User: The target is a bacterial Ig-like domain-containing protein from Alkalibacterium.

Target sequence: MIRPILFFMTVMLLSGCSAMSEEPVPHNMISDEDVVEETIIFSFTDTNRFNKTDLDLGIPKLQLMNGTFRELNTDFSLKVEYYDDGWQEIDTIDYYVKNYPYSLQREENLTYSLFTDHFDQPLASGRYRITLDYALLNERDDQEEDYTIGAVFWLNN

Starting minibinder: MEKWIIIEDEDGEVVNEIWQYFESEKAAKRFALAVGKFILGSDGDYDLDDLTLRYDGDEVIVKPKAN

Co-folded model of the target and the binder:
């Protein structure tokens, strides 16, 4: 199956909306057939609640860990969004490492420290989401299955 | 379907939140238990049987069972 744009159609159908191919959805949804105890962890390592000082010091640590038996591939391109009547993308300075494809085997991980300096604007208090895209290699047909996952944090200045 | 997976500790405090797309409520449940076990188990010895789920619209809350 061709999957580079498995758009929000399925999400819209599950939410009662027709996708109508209006916007490409890049990625698959987590299925019942995925191995539950072998999942992807994309989360902050301690707490997801921070203040400005925490970000100034790079205290928030974000971890992507491959808990599956499938090879995980990602360019670790992070998108940051602020929630204000819907998710709104925040511009970032060219800080993310997007030079080489990362390939994670089972139990391998990547970590990222979140700093205030990574943004070109002051950050308001509120709810944020960091998302990334990844692919899992399907061993049976050597095709990659694309997914998106997000980690939420709260900033209380 | 879009779900927010909320991990609470035994005091009821939210310690993490993960956002993800799922094909079904069942998939979201299984994912929440797996992630909850990983996140909560790092500080304590929680098995899947030690966790419970609460549903609130598009949120799935995973937390330790009450004593």

Expert: All structures and binding changes here are computational predictions, not measurements.

User: Does Asn16Gln/Gln20Asn/Glu23Lys/Lys26Glu make this a weaker binder?

Expert: Yes, it is predicted to be weaker. The mutant has no reliable pose, so the start remains the reference. Binder Asn16 and Gln20 originally hydrogen-bond to the target's backbone, and changing their lengths may spoil that reach. Glu26 could also repel target Asp32.

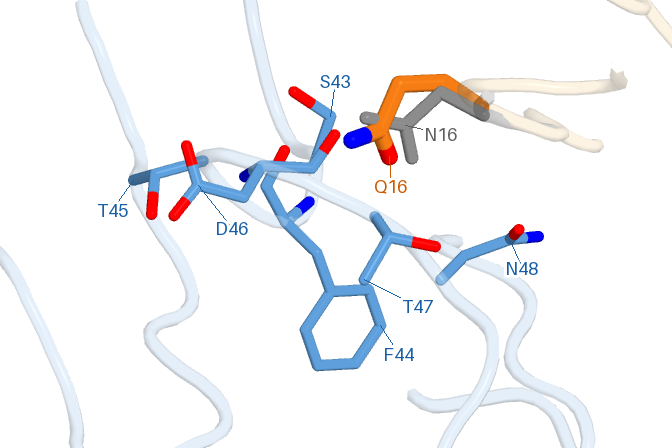
Asn16Gln overlaid on the reference pose near target Phe44, with the old side chain gray, the new orange and target residues blue. In every panel, a dashed line is a polar contact in that particular model; some don't hold up in repeat predictions, and the text doesn't count them.

User: What happens to binding with Arg30Phe?

Expert: Predicted binding decreases, with no convincing placement. Arg30, on the binder's helix, hydrogen-bonds to target Asp32's backbone. Phenylalanine's ring cannot, and probably suits this acidic loop poorly.

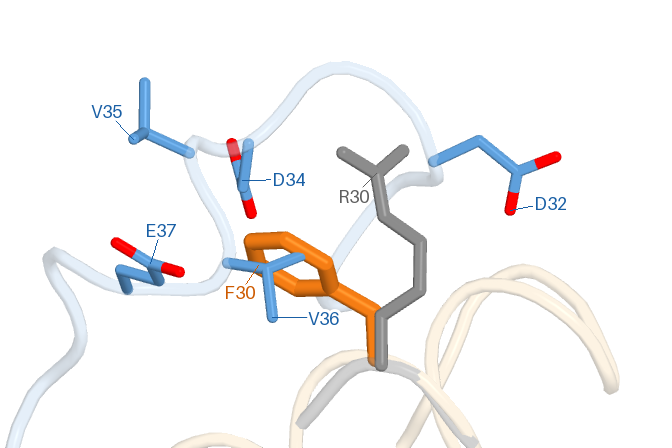
Arg30Phe overlaid near target Asp32 and Val36.

User: Predict how Asn16Asp/Glu17Thr/Trp19Ile/Tyr21Arg affects complex formation.

Expert: It is predicted to be disfavoured, and the pose is uncertain. These positions line the binder's second strand, which pairs with target Gly150 and Val152. Losing the rings that rest against target Arg129 and Met29 may undermine that pairing.

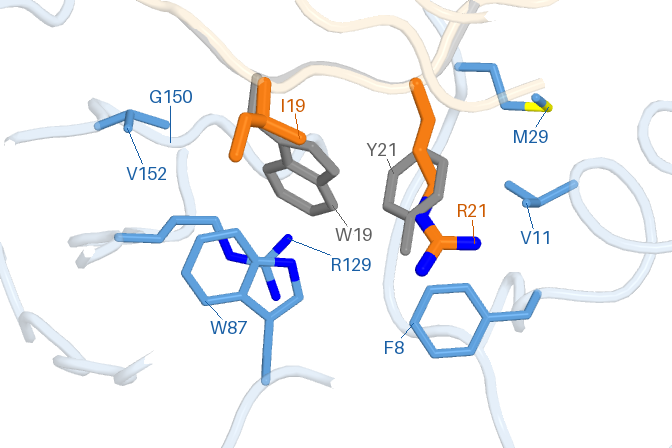
Trp19Ile/Tyr21Arg overlaid near target Met29, Arg129 and Gly150.

User: Say what Glu2His/Glu17Phe/Arg30Asp does to the interaction.

Expert: It loosens the modelled interaction, leaving no trustworthy pose. The replacements remove the acids that pair with target Arg129 and Arg49, and put a negative charge near target Asp32. Any of these could contribute.

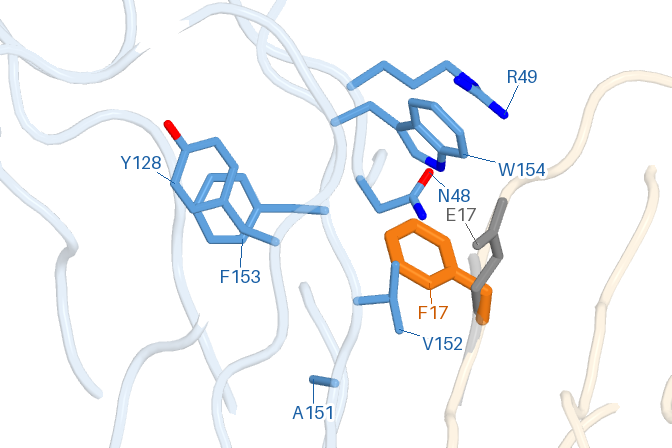
Glu17Phe overlaid near target Arg49, Val152 and Trp154.

User: Is Phe22Tyr/Glu23Phe/Lys26Phe a weaker binder?

Expert: Yes, weaker in the prediction, with its placement unresolved. The original residues lie against target Ile30, Ser31 and Asp32, and extra aromatic rings may fit badly along this partly polar stretch.

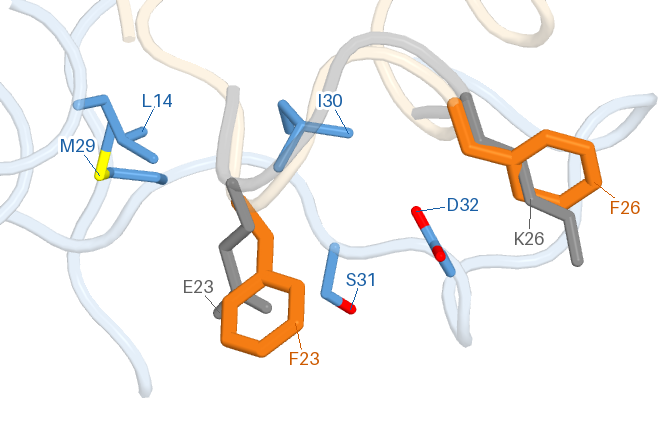
Glu23Phe/Lys26Phe overlaid beside target Met29 through Asp32.

User: How does binding respond to Glu17Gln/Ile18His/Phe22Pro/Ile39Tyr?

Expert: Computed binding decreases, and the mutant docks unconvincingly. Gln17 cannot keep the salt bridge to target Arg49, His18 brings polarity against target Ile149, and proline may distort the strand beside target Ile30.

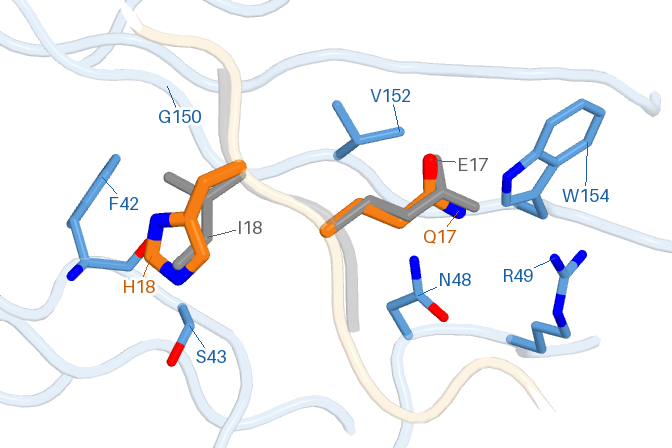
Glu17Gln/Ile18His overlaid near target Ser43, Arg49 and Trp154.

User: What does Glu23Lys alone do to complex formation?

Expert: It is predicted to be strongly favoured, and this mutant becomes the reference. Binder Lys23 keeps the backbone hydrogen bond to target Ile30 and extends its packing from Ser31 to Met29 and Ile30. Binder Glu17 also gains a salt bridge to target Arg127. Lysine's long chain and positive charge plausibly suit a loop bearing methionine and aspartate. In the first mutant, its companions apparently masked this benefit.

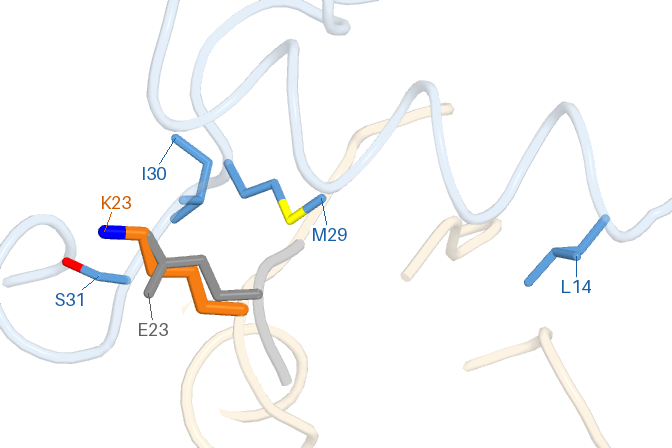
Glu23Lys beside target Met29, Ile30 and Ser31.

User: And the interaction with Val15Ile/Trp19Phe/Lys63Arg?

Expert: It tightens in the model, so all three carry forward. Binder Ile15 keeps the backbone bond to target Asn48, while Arg63 makes no lasting contact. Phe19 touches less than tryptophan but retains target Arg129 and Gly150. Binder Glu17 and Gln20 gain hydrogen bonds to target Asn48 and Tyr134. The smaller ring may let the strand settle, though its contribution is not isolated.

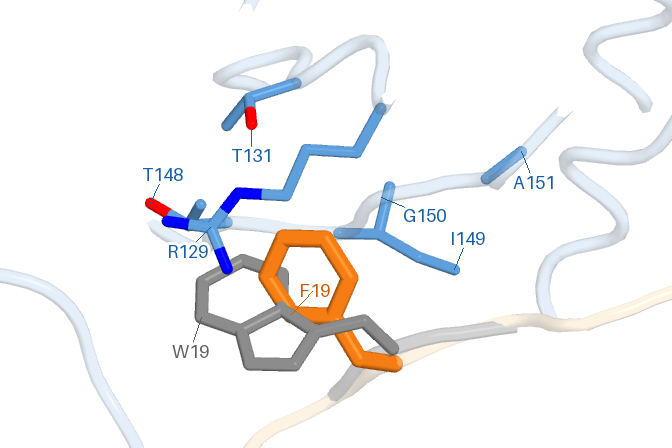
Trp19Phe near target Arg129 and Gly150.

User: Does Glu17Gln/Phe19Leu/Phe38Asn/Ile39Tyr weaken the binder?

Expert: Yes, it is predicted to be much weaker, without a dependable pose. It removes the charge facing target Arg127, the ring against Arg129, and the hydrophobic cover over Ile41 and Met65.

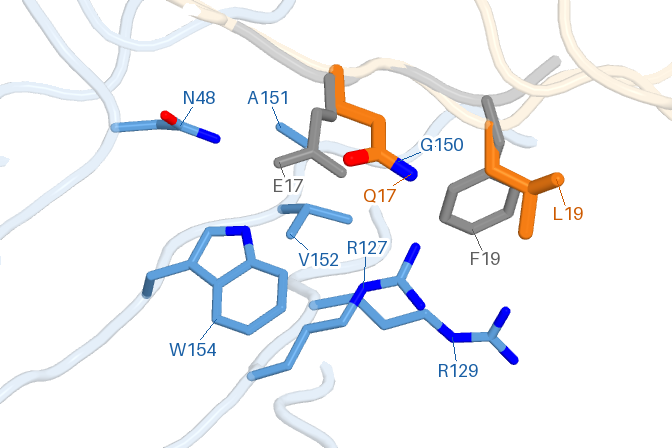
Glu17Gln/Phe19Leu overlaid near target Arg127, Arg129 and Trp154.

User: Suppose Glu2Trp/Val14Trp/Tyr21Thr is introduced. What happens?

Expert: Expected binding falls sharply, and no clear pose emerges. Threonine is probably too short to reach target Met29 and Thr148 as binder Tyr21 does. The tryptophans add bulk where the reference only grazes the target.

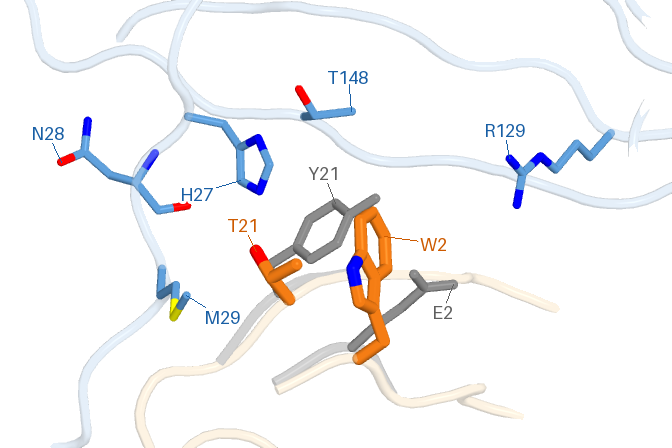
Tyr21Thr/Glu2Trp overlaid near target Met29, Arg129 and Thr148.

User: Predict the effect of Lys23Pro on complex formation.

Expert: It is predicted to be heavily disfavoured, with the placement in doubt. Proline lacks an amide hydrogen and restricts the backbone, so it likely disrupts the bond to target Ile30. It also gives up lysine's reach along target Met29.

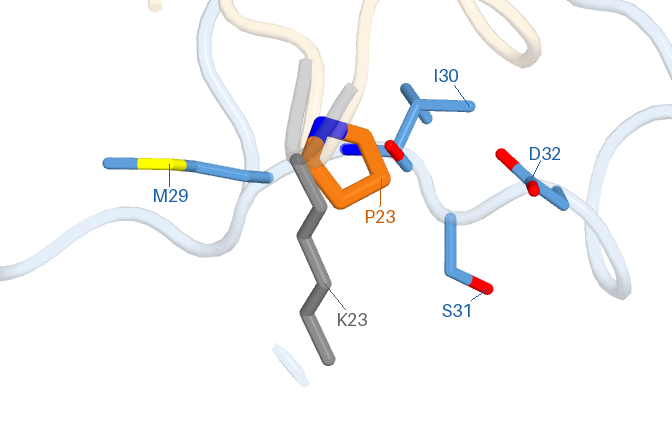
Lys23Pro overlaid beside target Met29 and Ile30.

User: What does Glu2Ile do to the interaction?

Expert: It tightens the predicted interaction, giving a new reference. Glu2, on the binder's first strand, only brushes target Arg129 by now, and isoleucine has no persistent contact. The contacts do not explain this gain.

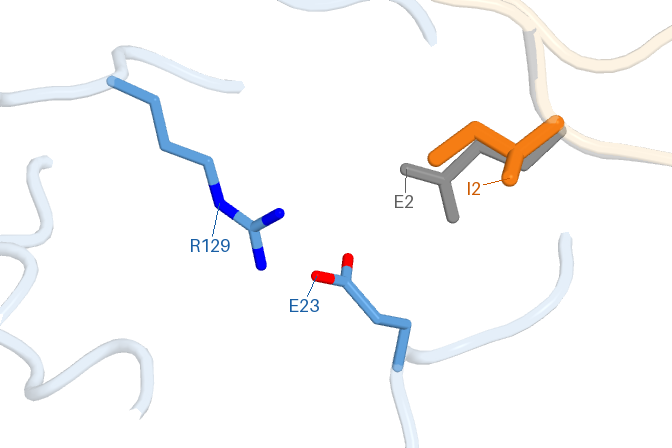
Glu2Ile near target Glu23 and Arg129.

User: Would Phe22Tyr by itself make a weaker binder?

Expert: Yes, the model rates it weaker. Either ring sits against target Ile30, but binder Tyr21 loses target Thr148, even as other contacts appear. The hydroxyl may be unwelcome at this hydrophobic spot.

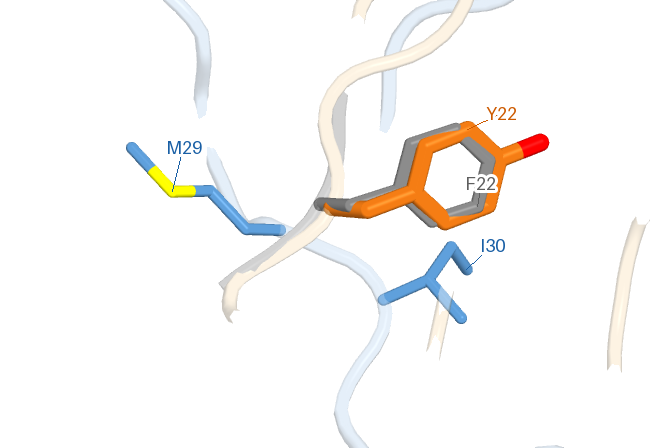
Phe22Tyr beside target Met29 and Ile30.

User: What happens with Glu17Arg/Phe19Leu/Phe22Leu/Phe31Met?

Expert: Predicted binding drops steeply, with no credible pose. Arg17 would face target Arg49 with like charge in place of a salt bridge. The binder also loses rings against target Arg129 and Ile30, so the cause may be shared.

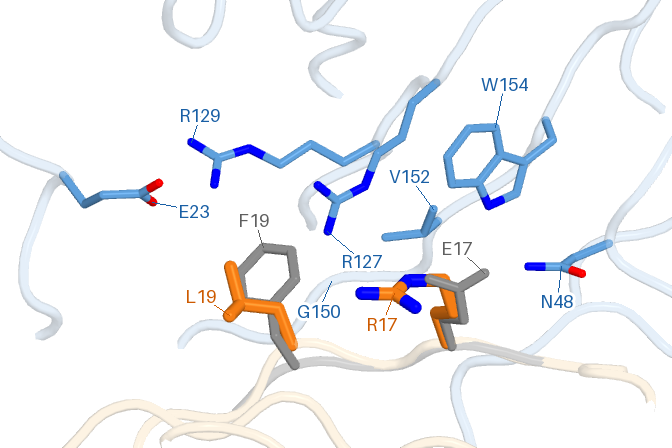
Glu17Arg/Phe19Leu overlaid near target Arg127, Arg129 and Trp154.

User: How does Tyr21Phe/Lys23Arg/Ala27Gly/Ile39Met affect complex formation?

Expert: It is predicted to be strongly disfavoured, and the arrangement is uncertain. Phe21 lacks the hydroxyl that could bond to target Pro24's backbone. Glycine removes the methyl nestled against target Ile30 and Ser31, and may destabilize the binder's helix.

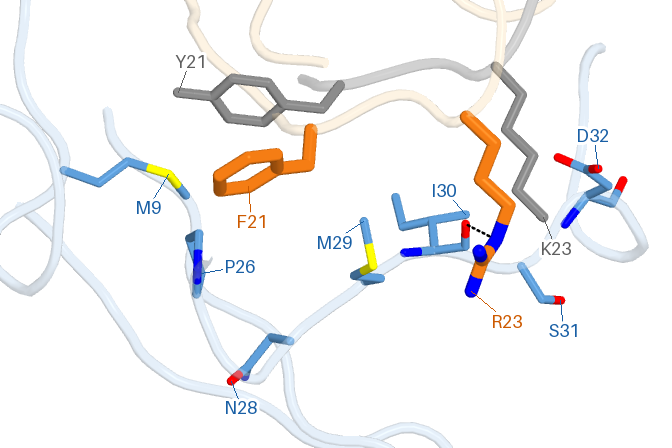
Tyr21Phe/Lys23Arg near target Pro26, Met29 and Ser31.

User: Say what Val14Tyr/Lys26Phe/Phe31Leu does to the interaction.

Expert: It greatly loosens the modelled interaction, leaving the pose unsettled. Tyrosine may crowd target Arg49, to which binder Val14's backbone bonds. Phe26 removes a positive charge beside target Asp32, and Leu31 shrinks a lightly contacting helix residue.

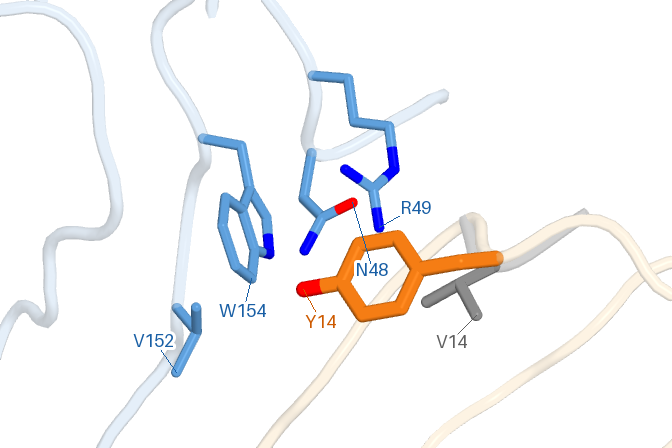
Val14Tyr overlaid near target Asn48 and Arg49.

User: Is Ile2Lys/Ser24Thr/Ala34Leu/Phe38Tyr a weaker binder?

Expert: No, it is predicted to be stronger, and becomes the reference. Binder Lys2 forms a salt bridge with target Glu23, despite nearby Arg129. Thr24 keeps the hydrogen bond to target Asp32 and adds packing. Leu34 reaches target Val35, Glu37 and Glu38 as well as Thr39, while Tyr38 still covers Ile41 and Met65. Binder Arg30 shifts its bonding to the backbone of target Val35 and Val36. Fuller helix packing plausibly helps, but no single replacement can take the credit.

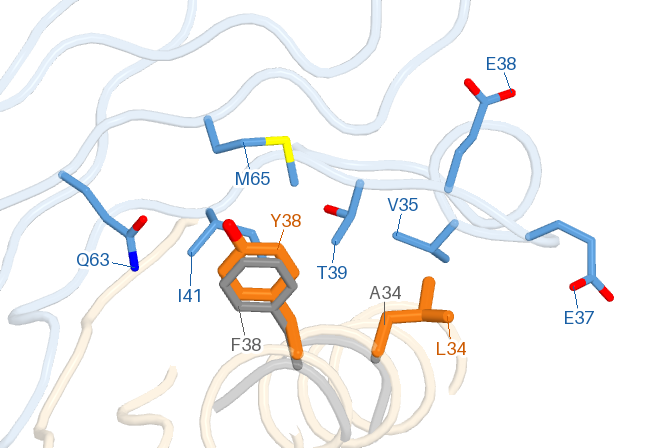
Ala34Leu/Phe38Tyr near target Val35, Thr39, Ile41 and Met65.

User: How does binding change with Phe22Tyr/Arg30Ala/Val35Ala/Tyr38Phe?

Expert: Computed binding decreases greatly. Binder Ala30 loses arginine's hydrogen bonds to target Val35 and Val36, and binder Ala35 hardly reaches target Ile41. Tyr22 and Phe38 keep their partners. The truncations are plausible causes, though Tyr22 is also unfavourable alone.

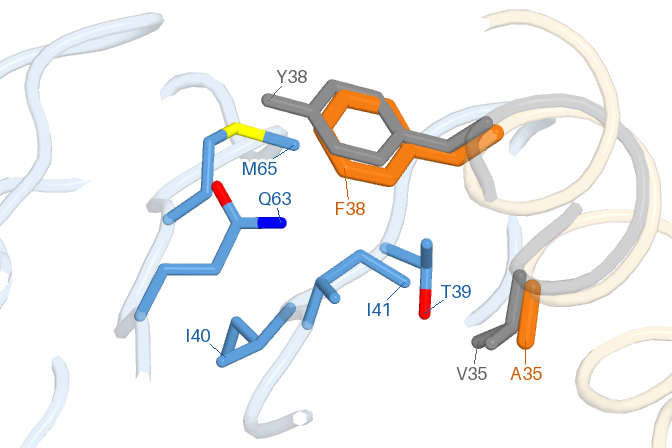
Tyr38Phe/Val35Ala near target Ile41 and Met65.

User: Predict complex formation with Asn16Met.

Expert: It is predicted to be markedly disfavoured. Binder Asn16 fits against target Ser43 and Phe44 and hydrogen-bonds to the latter's backbone, whereas methionine only skims them. Binder Arg30 also loses its hydrogen bonds, suggesting that this small amide helps seat the wider interface.

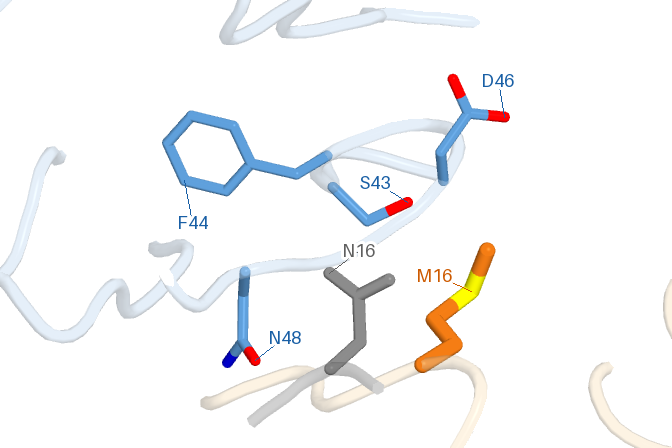
Asn16Met beside target Ser43 and Phe44.

User: Which design is best overall, and what does this target want?

Expert: The best is the Ile2Lys/Ser24Thr/Ala34Leu/Phe38Tyr mutant, which also carries Val15Ile, Trp19Phe, Glu23Lys and Lys63Arg. It has a confidently modelled interface and is predicted to bind far better than the start.

Final sequence: MKKWIIIEDEDGEVINEIFQYFKTEKAAKRFALLVGKYILGSDGDYDLDDLTLRYDGDEVIVRPKAN

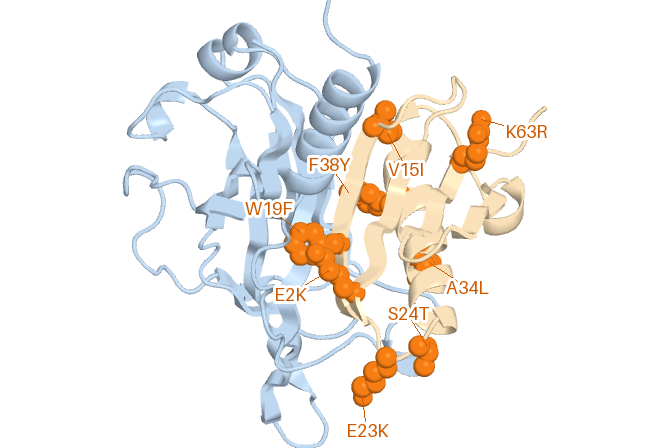
The final complex, target pale blue and binder pale orange, with side chains that differ from the start as orange spheres.

The predictions favor a binder strand that pairs with target Gly150 and Val152, with further backbone bonds to Asn48 and Ile30. Single replacements support binder Asn16 for its backbone-binding amide, Phe22 against target Ile30, Lys23 along the adjoining loop, and Arg30 as a hydrogen-bond donor.

Combined replacements suggest, less firmly, keeping an acid at binder position 17, aromatic rings at 19 and 21, and Lys26 beside target Asp32. On the helix, they favor hydrophobic bulk at 34, 35 and 38, covering target Thr39, Ile41 and Met65. The predictions argue against methionine at binder position 16, a hydroxyl at 22, proline or glutamate at 23, and phenylalanine at 30.